User: An isoleucine sits on a strand of the bacterial zinc chelation protein SecC, near an acidic helix and a basic loop. How does this antibody Fv meet that site?

Target: MGVAKLGTKRRPAVVRVRTEERAMEILDLCNEHGIQVIIGIEPDEQENISDVERILSKPAPAKAPPRVGRNDYCPCGSGKKYKKCCARLAPGA

Starting Fv: VH: QVQLVQSGAEVKKPGASVKVSCKAFGYDFTSYHLHWVRQAPGQGLEWVGWIRPKNGKTNYAQKFQGRVTMTRDTSISTAYMELSRLRSDDTAVYYCARLPFTGSSSNIWGQGTMVTVSS VL: DIQMTQSPSSVSASVGDRVTIACRASESVYFALNWYQQRPGKAPQLLIYAISKLASGVPSRFSGSGSGTDFTLTINSLQPEDFATYYCQQNFDFPFTFGGGTKLEIK

Advisor: That isoleucine, I38, touches all of L:Y30, L:F31, L:F92 and H:T102, while heavy-chain loops cover the helix. H: and L: mark the antibody's heavy and light chains, each numbered sequentially, and unprefixed residues are the target's. Every structure and every verdict on binding here comes from computation, not experiment.

User: What does H:Y32K do in CDR-H1?

Advisor: Predicted binding stays about the same. The tyrosine rests against E20 and M24, whereas lysine forms a salt bridge with E20 and gives up M24. Two CDR-H3 contacts also disappear, so gains and losses may cancel. The starting design remains the incumbent, the best so far.

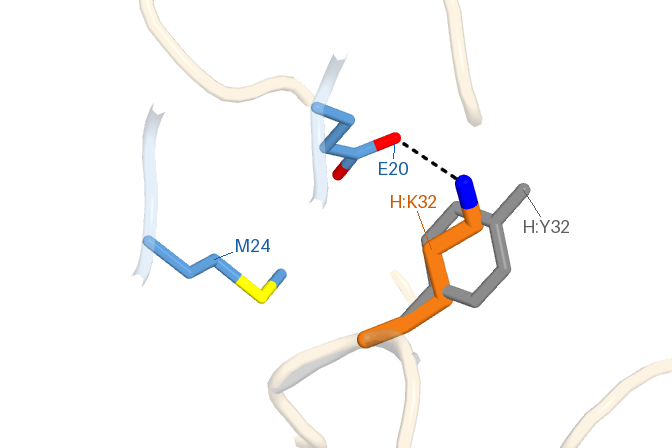
H:Y32K near E20 and M24, with the old binder laid onto the new pose, the old side chain gray, the new one orange and target residues blue. Each close-up shows one of several predicted models, with close polar atoms joined by dashes; some don't hold up in repeat predictions, and the text doesn't count them.

User: And H:K57N in CDR-H2?

Advisor: The model sees little difference. Lysine pairs with E32, while asparagine has no lasting partner, which suggests that this salt bridge is dispensable.

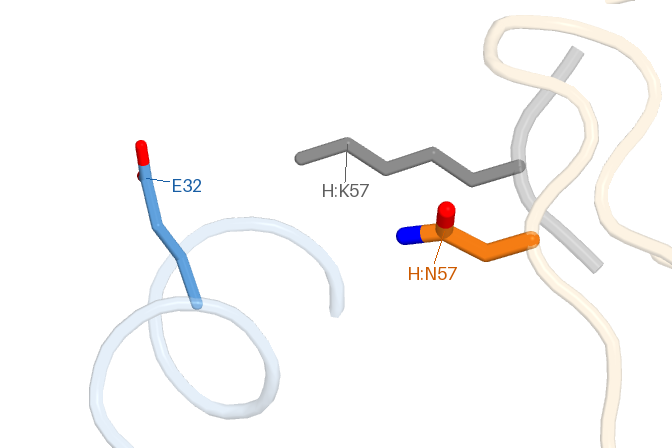
H:K57N beside target E32.

User: What about H:T102Y in CDR-H3?

Advisor: This variant is about as likely to bind, by the model. Threonine touches I38 and I39, but tyrosine keeps only I39. The pose shifts, bringing H:F101 against E20 and taking L:F31 off I38, so the ring seems to redistribute contacts without net benefit.

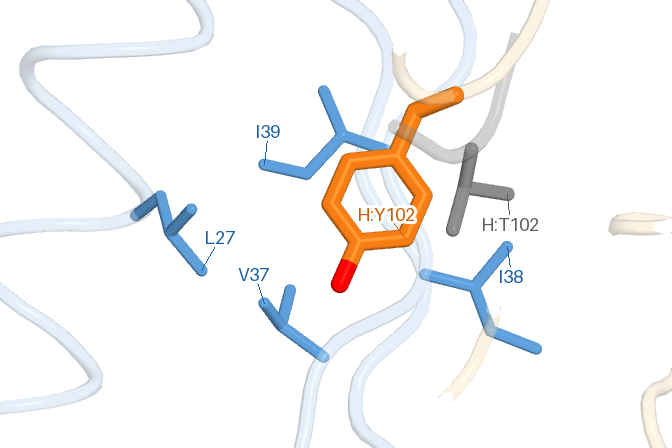
H:T102Y with target L27, V37, I38 and I39.

User: How does L:F92H fare in CDR-L3?

Advisor: It is predicted to diminish binding. Phenylalanine nestles among K9, P12, Q36 and I38, and its backbone hydrogen-bonds to Q36. The histidine variant has no reliable pose, so I can only infer that a smaller, more polar ring suits this patch poorly.

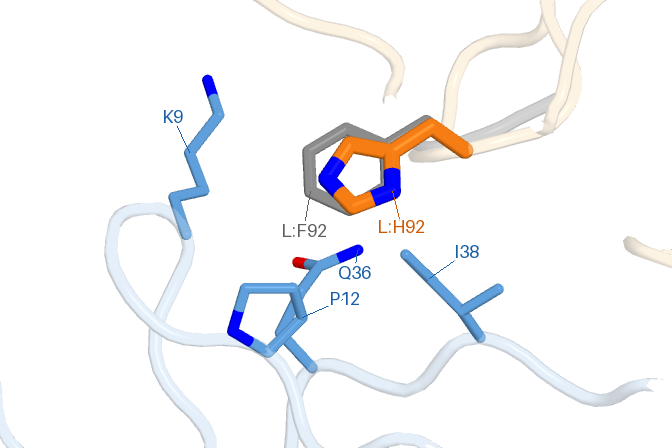
L:F92H laid onto the earlier design's pose, with target K9, P12, Q36 and I38.

User: What happens with L:E27D in CDR-L1?

Advisor: Expected binding holds level. The shorter acid trades a salt bridge with K9 for one with R10, apparently an even exchange within the basic loop. The starting design is still the incumbent.

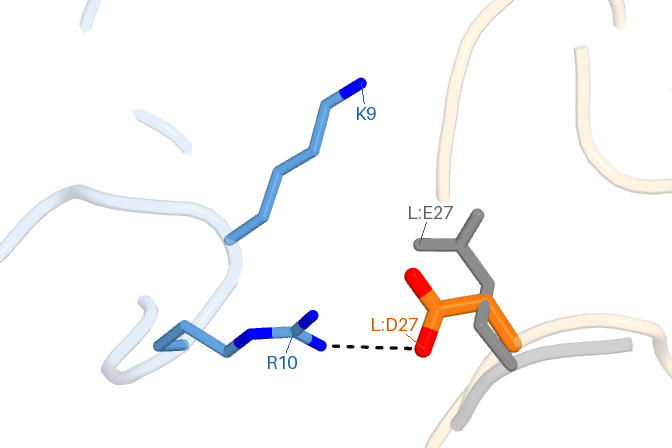
L:E27D near target K9 and R10.

User: And H:W50Y in CDR-H2?

Advisor: This mutation is predicted to boost binding, and the variant becomes the incumbent. Tryptophan leans on L27, whereas tyrosine hydrogen-bonds to N31, a helical turn away. A smaller ring tipped with a hydroxyl may better match this polar end of the helix.

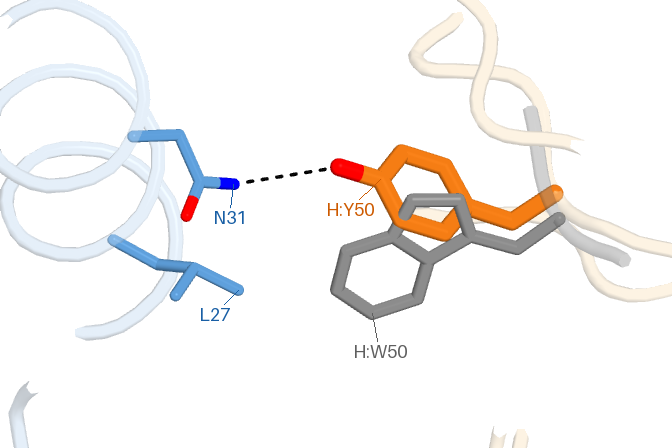
H:W50Y with target L27 and N31.

User: What does L:F31K do in CDR-L1?

Advisor: It leaves modelled binding essentially unchanged. Phenylalanine's contact with I38 goes, and lysine makes no consistent replacement. Other residues around I38 may cover it well enough. The incumbent keeps phenylalanine.

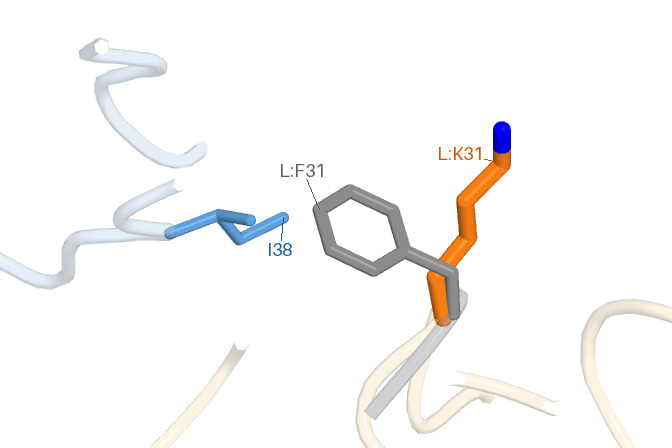
L:F31K beside target I38.

User: How about H:H33Y in CDR-H1?

Advisor: The variant is more likely to bind, by the model, and takes over as incumbent. Histidine at this stage touches M24 and L27 and hydrogen-bonds to D28. Tyrosine retains all that and also bonds to N31, plausibly through its longer reach. Meanwhile H:Y50 loses its bond to N31, and H:T102 gains one to the backbone of I39.

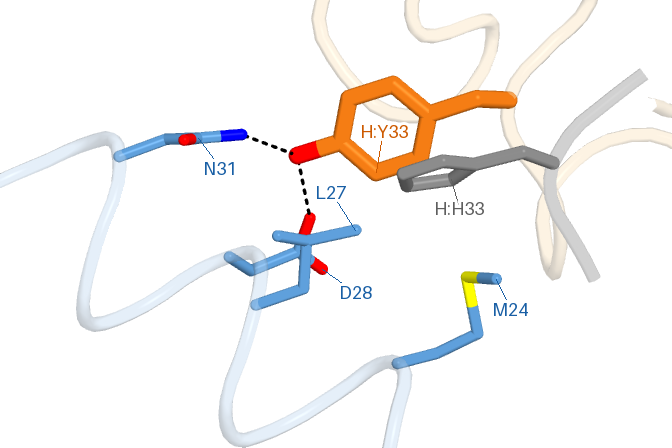
H:H33Y with target M24, L27, D28 and N31.

User: What comes of H:F101L in CDR-H3?

Advisor: Predicted binding is much the same, so the incumbent stands. Phenylalanine contacts A23, M24, L27 and I41, and leucine holds only A23 and M24. H:T102 loses its bond to I39, but a new salt bridge from H:R98 to E20 may compensate.

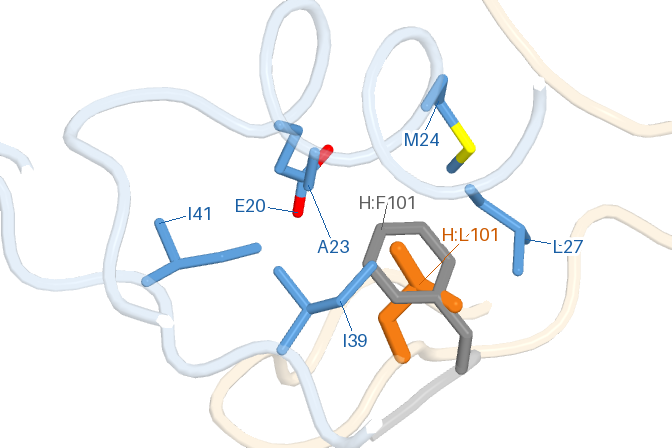
H:F101L among target E20, A23, M24, L27, I39 and I41.

User: And H:S104R, further along that loop?

Advisor: The computed outcome is a tie, and serine stays. Its hydrogen bond to E20 gives way to arginine lying against P43. The backbone of H:S106 picks up E20, perhaps covering the loss.

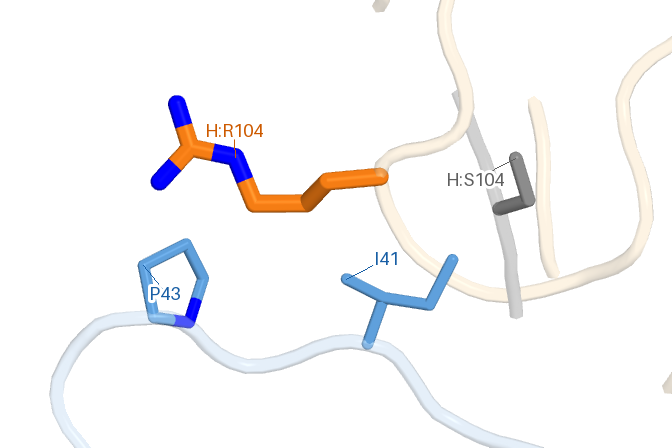
H:S104R near target I41 and P43, with the old binder laid onto the new pose.

User: What does H:T102S do?

Advisor: It is predicted to boost binding greatly, making this variant the incumbent. Threonine touches I38 and hydrogen-bonds to the backbone of I39. Serine does both and also settles against I39. Elsewhere H:Y32 gains E21 and H:Y33 engages D28 more fully, although H:F101 leaves M24.

Dropping threonine's methyl group may let the loop sit more snugly on the strand while keeping a hydroxyl close to the main chain. Tyrosine, neutral here in the starting design, offers no such compact hydroxyl.

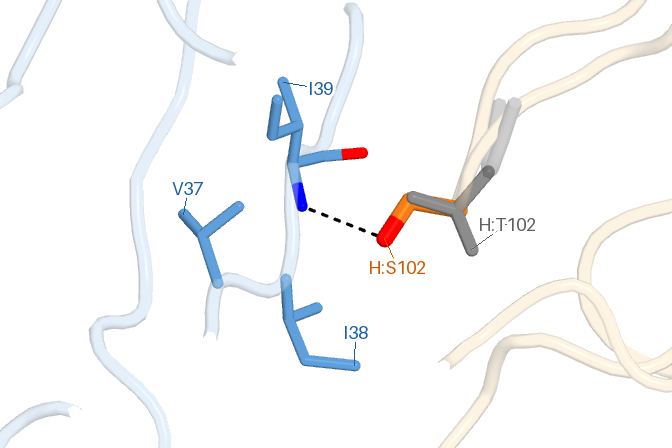
H:T102S beside target V37, I38 and I39.

User: What if H:Y33H now restores the histidine?

Advisor: By the model, that variant is less likely to bind. Histidine keeps M24, L27 and a hydrogen bond to D28, but loses the packing against D28 and the bonds to its backbone and to N31. Tyrosine is thus favored with either threonine or serine at H:102, and it stays.

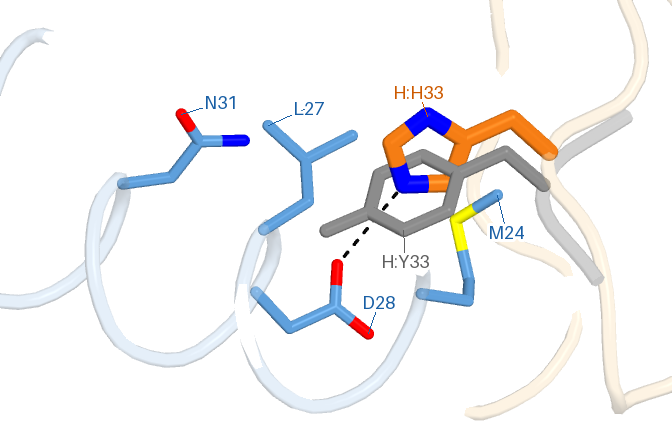
H:Y33H with target M24, L27, D28 and N31.

User: How does H:S31D fare in CDR-H1?

Advisor: The mutation diminishes predicted binding. Serine only grazes E21 and M24, aspartate just brushes M24, and H:Y33 loses its bond to the backbone of D28. These contacts explain little, though an added negative charge beside an acidic helix could be repelled.

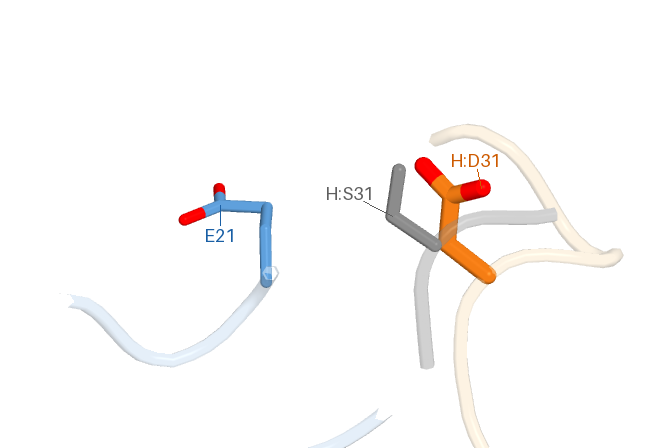
H:S31D near target E21.

User: And L:F92E?

Advisor: This variant is far less likely to bind, by the model. No dependable pose emerges to compare with phenylalanine's seat among K9, P12, Q36 and I38. Together with the histidine result, this suggests a need for a large nonpolar side chain. Burying a charge probably costs more than nearby K9 could repay.

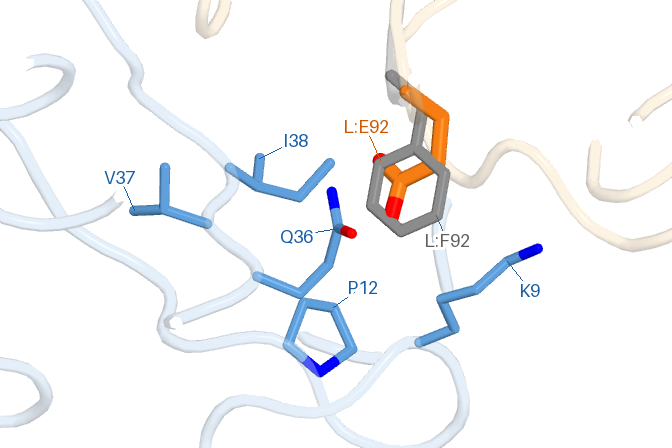
L:F92E laid onto the earlier design's pose, with target K9, P12, Q36, V37 and I38.

User: What about L:A32R in CDR-L1?

Advisor: Binding is predicted to diminish. Alanine scarcely reaches I38, while arginine hydrogen-bonds to the backbone of I39 in a shifted pose. H:Y50 gains D28 and H:R52 gains E21 and E25, but H:Y32 loses its packing with E20 and E21, and H:Y33 leaves L27. The long side chain seems to displace a better arrangement, so alanine stays.

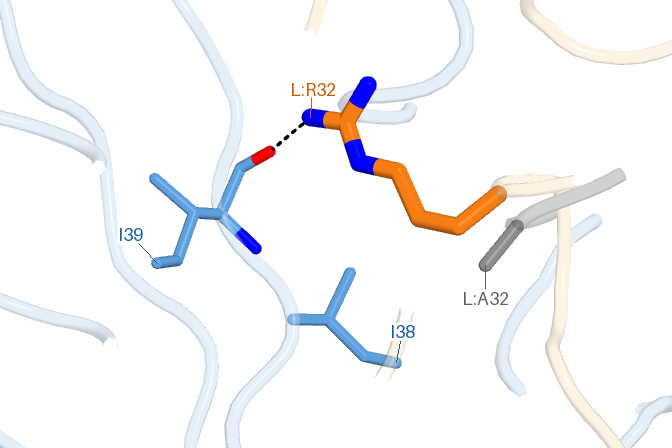
L:A32R beside target I38 and I39.

User: What does H:P100A do in CDR-H3?

Advisor: Modelled binding hardly moves, and the incumbent is retained. Neither residue keeps contact with the target, and the loop apparently does not depend on proline's rigidity.

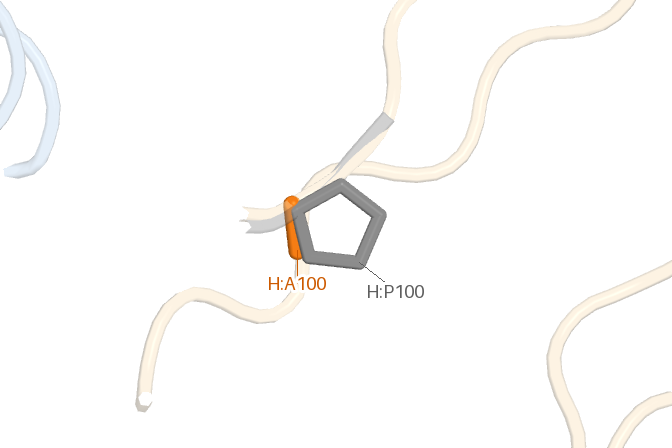
H:P100A, with no target residue close enough to draw.

User: Which design comes out best overall?

Advisor: The variant carrying H:H33Y, H:W50Y and H:T102S. By the model it is far more likely to bind than the starting design, and its interface is confidently predicted.

Its sequence: VH: QVQLVQSGAEVKKPGASVKVSCKAFGYDFTSYYLHWVRQAPGQGLEWVGYIRPKNGKTNYAQKFQGRVTMTRDTSISTAYMELSRLRSDDTAVYYCARLPFSGSSSNIWGQGTMVTVSS VL: DIQMTQSPSSVSASVGDRVTIACRASESVYFALNWYQQRPGKAPQLLIYAISKLASGVPSRFSGSGSGTDFTLTINSLQPEDFATYYCQQNFDFPFTFGGGTKLEIK

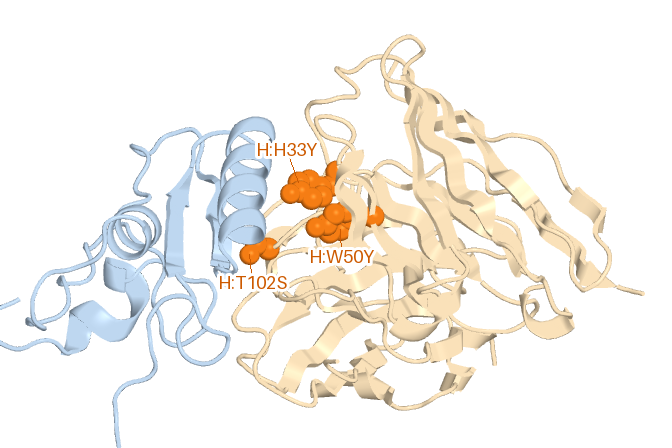
The whole final complex, with the target pale blue, the binder pale orange and side chains that differ from the start as orange spheres.

User: So what does this target want from a binder?

Advisor: On the helix, the predictions favor tyrosines at H:33 and H:50. Both hydrogen-bond to N31 in the final complex, and H:Y33 also covers M24, L27 and D28, while H:R52 and H:K54 form salt bridges with D28. On the strand, they favor a small hydroxyl side chain at H:102, where serine joins the backbone of H:G103 in bonding to the backbone of I39. Between the strand and the basic loop, they favor phenylalanine at L:92, which shares P12 and I38 with L:Y30.

The mutations tried at H:32, H:57, H:100, H:101, H:104, L:27 and L:31 make little predicted difference, even where contacts vanish. The predictions argue against histidine at H:33, a polar or charged replacement at L:92, an acid at H:31 and a long, charged side chain at L:32.